Engineer: The binder covers a largely hydrophobic surface of a thioredoxin from Cyanobacteriota, around the active-site motif and its neighboring loops.

Target sequence: MVLSLNERSFKQEVLEATTPVLVNFWAPWCGICLLINPVLKGFEAEWGETVKIVGINADQTLKLASTYRIATLPTLILFDGGSIIHRIEGFQGRDDLTRELRSLLLTTQKSHSYSQLQPAINS

Starting minibinder, 67 residues: DEREAERNLAIANRWMFEFRRRRRGSERARRRLRSARRALRRSLREVRDPELREVLEFSLRRIDELL

The two are predicted to dock like this:
Amino acid sequence: MVLSLNERSFKQEVLEATTPVLVNFWAPWCGICLLINPVLKGFEAEWGETVKIVGINADQTLKLASTYRIATLPTLILFDGGSIIHRIEGFQGRDDLTRELRSLLLTTQKSHSYSQLQPAINS
Amino acid sequence: DEREAERNLAIANRWMFEFRRRRRGSERARRRLRSARRALRRSLREVRDPELREVLEFSLRRIDELL
Repeated sequence: MVLSLNERSFKQEVLEATTPVLVNFWAPWCGICLLINPVLKGFEAEWGETVKIVGINADQTLKLASTYRIATLPTLILFDGGSIIHRIEGFQGRDDLTRELRSLLLTTQKSHSYSQLQPAINS
Repeated sequence: DEREAERNLAIANRWMFEFRRRRRGSERARRRLRSARRALRRSLREVRDPELREVLEFSLRRIDELL
């Protein structure tokens, strides 16, 4: 699994990050969380310069799990600029997860690039 | 087969999460875990993918620890 965080490091590594952060909530008893690890490692290898991927053990971070209303595992939350952009809750299969993540990351990358280079000159 | 096994794992995971977070030992919660266990056992008999089989066995062990 990628970088694992606790409550104190969450603020620094997720909320104050200058890049989008995909947060994976998992637990040691969660078999599906193990099944998706290769999918997440593949995305980290492909997208790690654009999106940071971190893991949070929901059993050891009950305040974070409560704050973000984690109701099932795995739950993946994309943060950008300290705000939640999207949530992927539950599991519909590895292929579905792969497609959803790729679509989400491509959209986030495109939007982020435009915001940096072209401030809302048309609005 | 493999798609159904992933679905059965998702259902089992949901009920394990609810069991651990809300209350343990309720009869309804135990029935749901037993039903999930049966479904995972069926999937283990049908699935050939080694990675998926390992996760099925792992999940079965986790359910047995709760029951």

How do they meet?

Analyst: Structures and outcomes here are predictions drawn from modelled interfaces, not measurements. On binder helix 1, Glu6 forms a salt bridge with target Arg94, Asn13 hydrogen-bonds to the backbone of target Leu73, and Phe17 lies between target Trp29 and the Ile70 to Leu73 loop. On binder helix 3, Glu51, Leu52 and Val55 cover target Leu35, while Phe58 rests against target Trp29, Gly31 and Leu34.

Engineer: Each trial changes the incumbent, the best binder so far. What do Met16Gln and Leu60Ile do?

Analyst: They are predicted to improve binding, and both carry forward. Gln16 leans on target Trp29 as methionine did, with a polar tip that may suit a partly exposed site. Position 60 in helix 3 has no lasting target contact with either side chain. The contacts don't reveal which change helps.

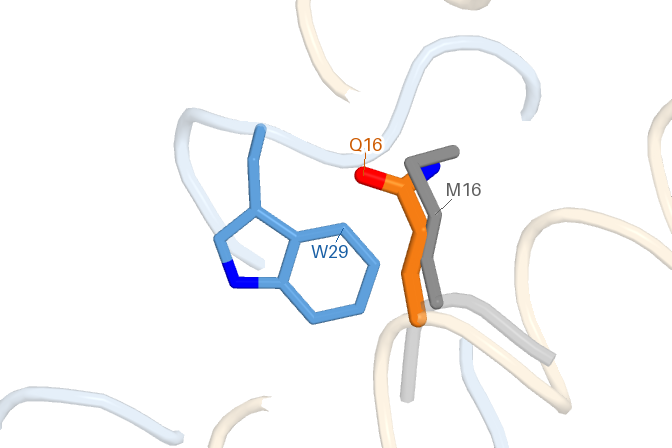
Met16Gln beside target Trp29, with the old side chain gray, the new one orange and the target blue. In every panel, a dashed line is a polar contact in that particular model; a bond that most other predictions lack is treated as absent in the text.

Engineer: What about Leu9Met, Arg20Leu and Ser59His?

Analyst: These are predicted to impair binding severely, so the incumbent stays. Leu9 sits against target Ile32, whereas Met9 only grazes Ile32 and Leu35. Leu20 keeps the contact with target Trp29, but His59 loses serine's light touch on target Gly31. Elsewhere, binder Ala10 leaves target Phe91, and binder Asp49 loses its salt bridge to target Arg94, suggesting a generally looser fit.

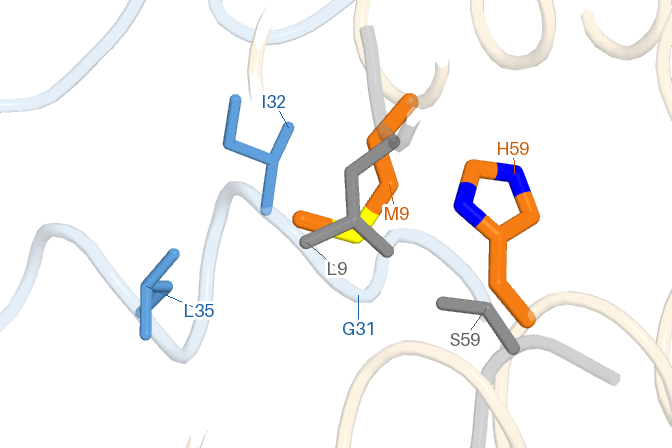
Leu9Met and Ser59His with target Gly31, Ile32 and Leu35.

Engineer: And Gly25Pro with Arg28Glu?

Analyst: Predicted binding is about the same, and neither is kept. These positions, in a binder loop and helix 2, make no steady contact with the target before or after.

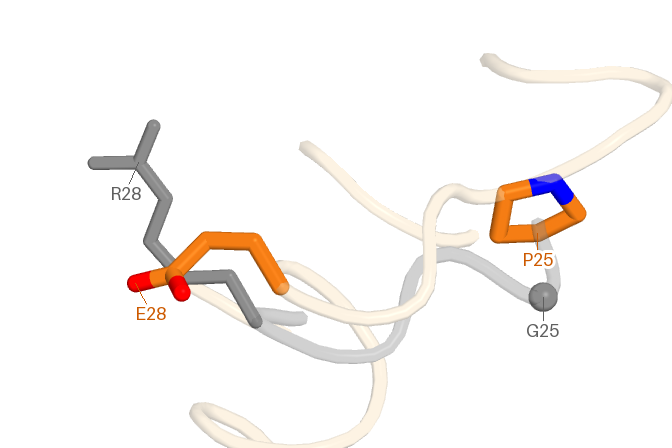
Gly25Pro and Arg28Glu, with no target residue near enough to draw.

Engineer: How do Phe17Ile, Phe58Leu and Ser59Gly fare?

Analyst: The trio is predicted to destabilize the complex greatly and is dropped. Ile17 reaches target Trp29, Thr72 and Leu73 but gives up Ile70 and Ala71. Leu58 merely brushes target Pro28 and Leu34, and Gly59 makes no lasting contact. Losing both broad rings probably thins the packing, and glycine may also weaken helix 3.

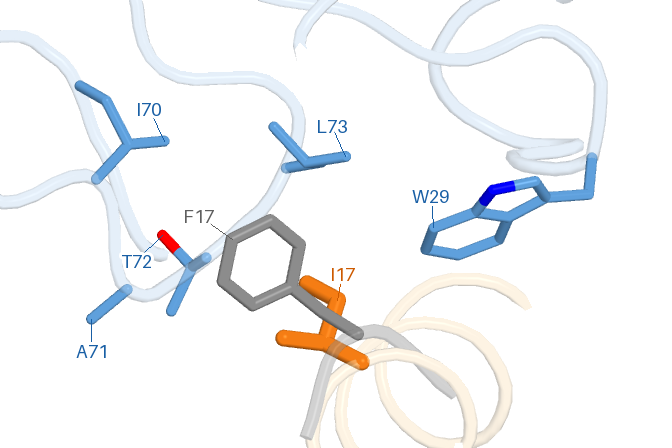
Phe17Ile with target Trp29 and Ile70 through Leu73.

Engineer: What happens with Glu51Asp and Phe58Leu?

Analyst: This pair is predicted to impair binding and is not kept. The shorter Asp51 hardly reaches target Leu35. Leu58 holds on to target Leu34 but loses Trp29 and Gly31, plausibly because leucine cannot span the patch that the ring covers.

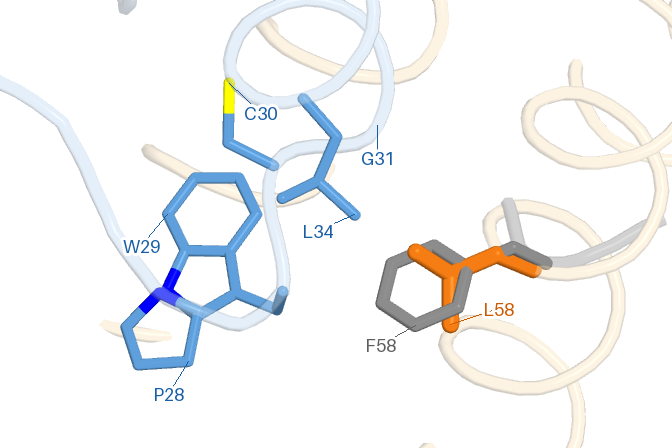
Phe58Leu near target Trp29, Gly31 and Leu34.

Engineer: What of Glu6Asp, Arg20Ile and Arg21Glu?

Analyst: They leave predicted binding essentially unchanged, and the incumbent stands. Asp6 preserves both the salt bridge and the backbone hydrogen bond to target Arg94, so a shorter acid seems adequate. Ile20 still meets target Trp29. Glu21 loses arginine's hydrogen bond to the backbone of target Ala58 and brings a like charge near target Asp59. A new salt bridge from binder Arg3 to target Asp95 may compensate.

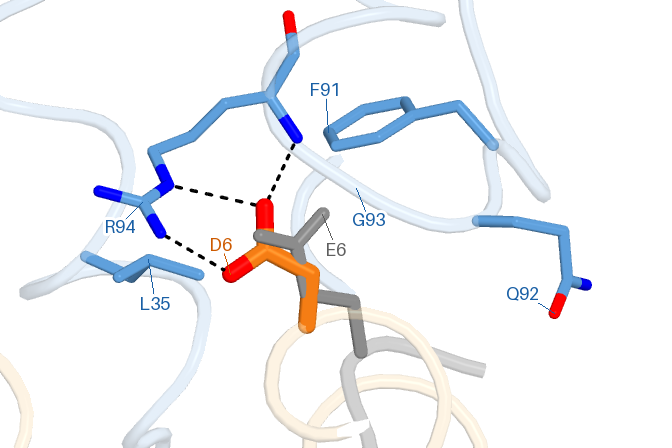
Glu6Asp with target Leu35 and Phe91 through Arg94.

Engineer: And Arg21Glu together with Phe58Leu and Arg62Met?

Analyst: That combination is predicted to destabilize the complex, so it is set aside. Glu21 has no steady partner, while Met62 retains arginine's contact with target Trp29. Leu58 again keeps only target Leu34. The missing ring is a recurring suspect, though this trial doesn't isolate it.

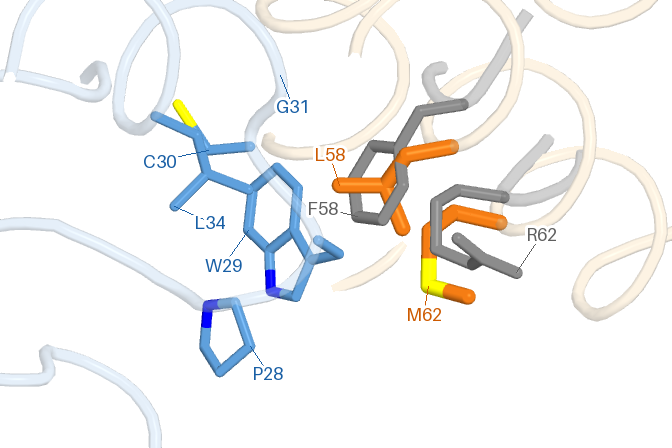
Phe58Leu and Arg62Met with target Trp29, Gly31 and Leu34.

Engineer: How about Glu6Ile, Arg14Tyr and Phe58Ile?

Analyst: They are predicted to impair binding sharply and are discarded. Ile6 touches target Phe91, but its hydrocarbon side chain can form neither polar link to target Arg94. Ile58 just skims target Leu34. Tyr14 offers little in return, grazing target Ala71 and Thr72 where arginine grazes Thr72.

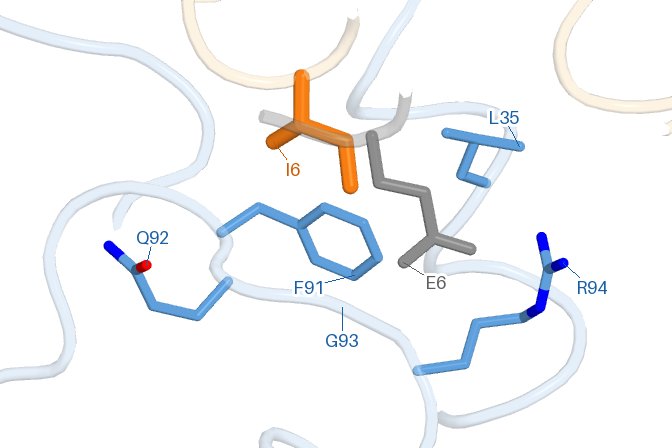
Glu6Ile near target Leu35, Phe91 and Arg94.

Engineer: What comes of Asn13Phe with Phe58Arg?

Analyst: The pair is predicted to destabilize the complex severely, and the incumbent remains. No reliable bound arrangement emerges, so the new contacts are unknown. Asn13 fits closely against target Cys30, Ile32 and the Leu73 backbone, where a ring may be too large. Arg58 would put a charge on a hydrophobic patch.

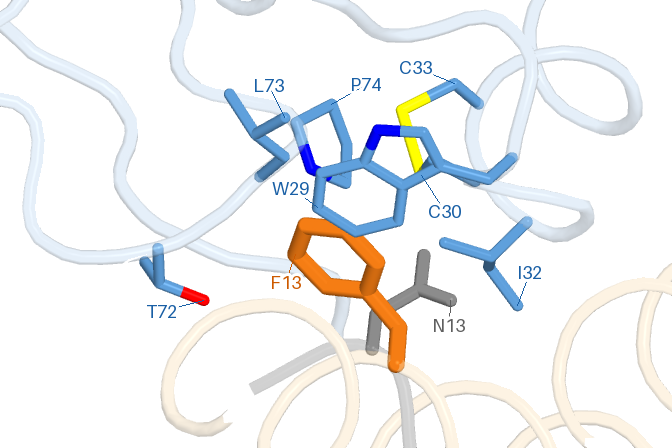
Asn13Phe with target Cys30, Ile32 and Leu73.

Engineer: And Glu6Lys with Glu51Asp?

Analyst: These are predicted to impair binding, and neither carries forward. Lys6 retains target Phe91 but loses the links to target Arg94, as expected when an acid becomes a base. Binder Asp49 loses its bridge to that arginine too. Asp51 leaves target Leu35 and only brushes target Arg94.

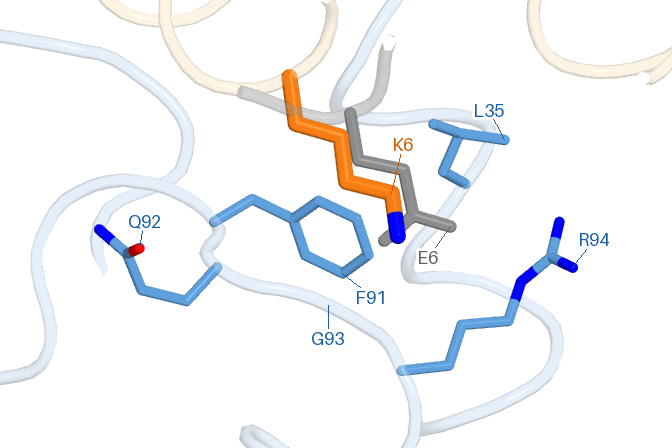
Glu6Lys with target Leu35, Phe91 and Arg94.

Engineer: What do Arg3His, Arg20Ala and Val55Phe give?

Analyst: Together they are predicted to destabilize the complex greatly and are rejected. The binder cannot be placed with confidence, leaving only the old contacts as clues. Val55 nestles against target Gly31 and Leu35, where phenylalanine may not fit. Ala20 may fall short of target Trp29, and His3 may forfeit arginine's salt bridge to target Asp96 and hydrogen bond to the target Gln92 backbone.

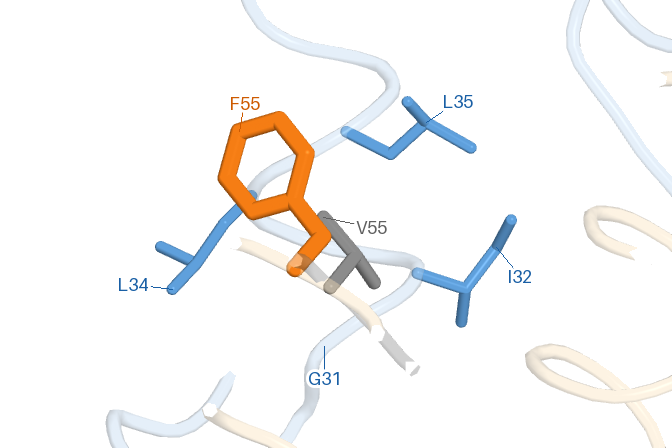
Val55Phe with target Gly31, Ile32, Leu34 and Leu35.

Engineer: What about Ala10Val, Arg23Met and Asp49Glu?

Analyst: This set is predicted to stabilize the complex and becomes the incumbent. Where Ala10 meets target Phe91, Val10 meets target Ile32 and Gln92, perhaps filling the space better. Binder Arg7 also gains target Gln92, although binder Glu6 and Glu51 lose some packing. In the binder's loops, Glu49 maintains the salt bridge to target Arg94, and position 23 stays off the interface. No single change can take the credit.

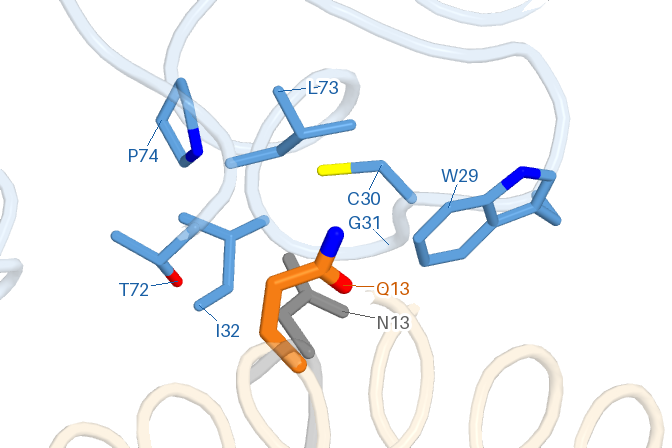
Ala10Val among target Ile32, Phe91 and Gln92.

Engineer: How do Glu18Gln and Val47Ala compare with that design?

Analyst: They make no appreciable difference to predicted binding and are not adopted. Neither position, in helix 1 and a loop respectively, holds a steady target contact with its old or new side chain.

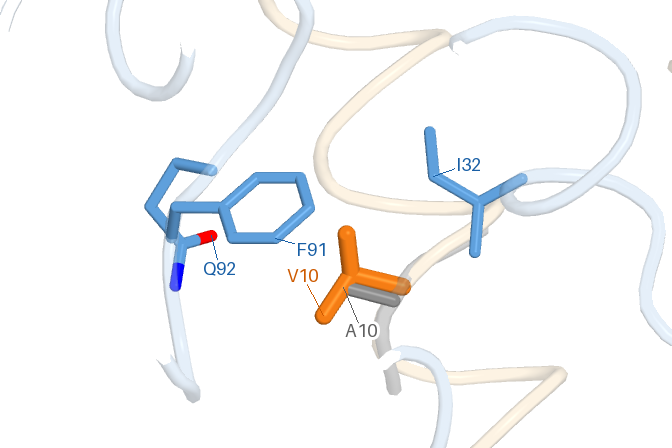
Ala10Val among target Ile32, Phe91 and Gln92.

Engineer: And Glu6Asn, Asn13Gln and Phe58Asn, a trial that comes just before Ala10Val and is made on the earlier incumbent?

Analyst: They are predicted to impair binding and are not kept. Asn6 lies against target Phe91, Gln92 and Gly93 without the links to Arg94. Gln13 keeps target Cys30 and Ile32 but loses the hydrogen bond to Leu73, and Asn58 scarcely reaches target Trp29 and Gly31.

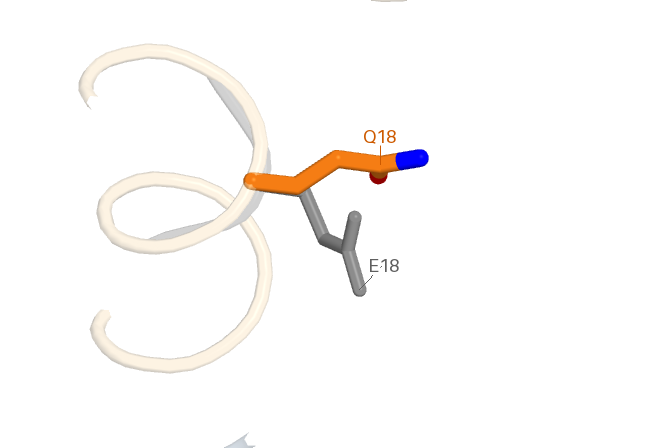
Glu18Gln, with no target residue near enough to draw.

Engineer: Back on the incumbent carrying Val10, what of Leu9Tyr, Phe17Glu and Arg62Ile?

Analyst: They are predicted to impair binding severely and are dropped. With no dependable bound structure, the cause is uncertain. Glu17 would replace a ring with a charge amid target Trp29, Ile70, Ala71 and Leu73, which is probably costly. Tyr9 might crowd target Ile32, and Ile62 might miss target Trp29.

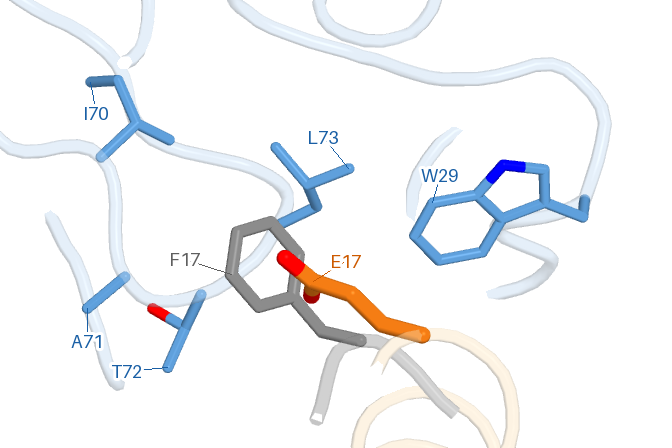
Phe17Glu with target Trp29 and Ile70 through Leu73.

Engineer: And Asn13Ala, Arg21His and Arg62Lys?

Analyst: These are predicted to improve binding, and all are kept. Ala13 gives up the hydrogen bond to target Leu73 and only lightly touches the surrounding target residues, so that bond appears dispensable. Arg21 has no steady partner in the incumbent, whereas His21 packs against target Asp59 and hydrogen-bonds to it. Lys62 stays on target Trp29. Binder Arg14 and Glu51 also settle against target Thr72 and Leu35, respectively. The individual contributions remain unresolved.

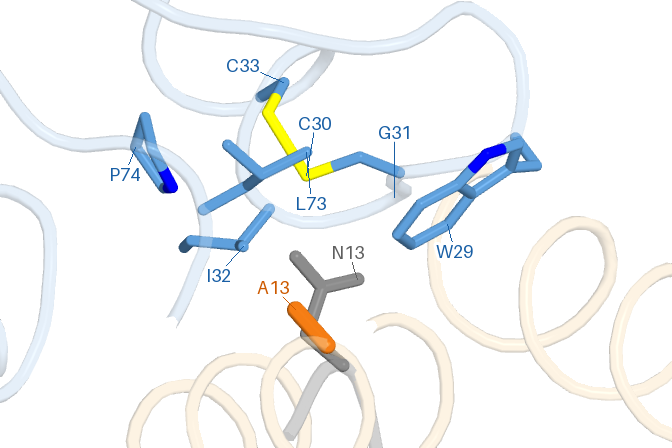
Asn13Ala with target Trp29, Cys30, Ile32 and Leu73.

Engineer: Which design is best overall?

Analyst: That last one, combining Ala10Val, Asn13Ala, Met16Gln, Arg21His, Arg23Met, Asp49Glu, Leu60Ile and Arg62Lys. Together these are predicted to improve binding greatly over the start, with a confidently modelled interface.

Final sequence: DEREAERNLVIAARWQFEFRHRMRGSERARRRLRSARRALRRSLREVREPELREVLEFSIRKIDELL

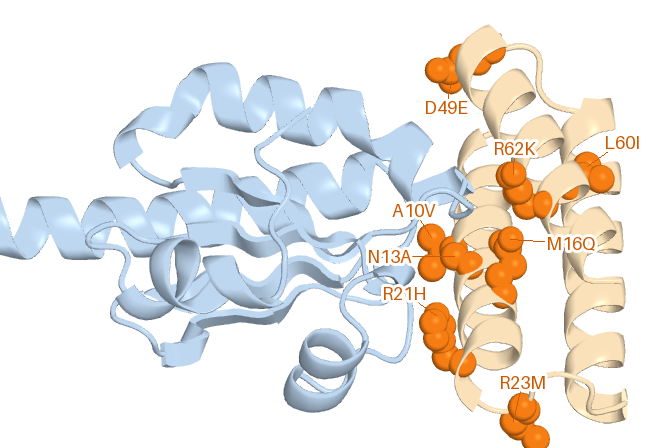
The final complex, with the target pale blue, the binder pale orange and side chains that differ from the start as orange spheres.

Engineer: So what does this target want from a binder?

Analyst: The predictions favor aromatic rings at binder positions 17 and 58, both against target Trp29, with the long side chains at 16, 20 and 62 around them. They favor modest aliphatic residues, binder Leu9, Val10, Leu52 and Val55, over target Ile32 and Leu35, and acids at binder positions 6 and 49 facing target Arg94. Position 13 seems to suit a small residue, and position 21 a hydrogen-bond partner for target Asp59.

Since the changes come in groups, these preferences are inferences. The predictions argue against replacing either ring with a smaller or charged side chain, removing the negative charge at position 6, or adding bulk at 13 or 55.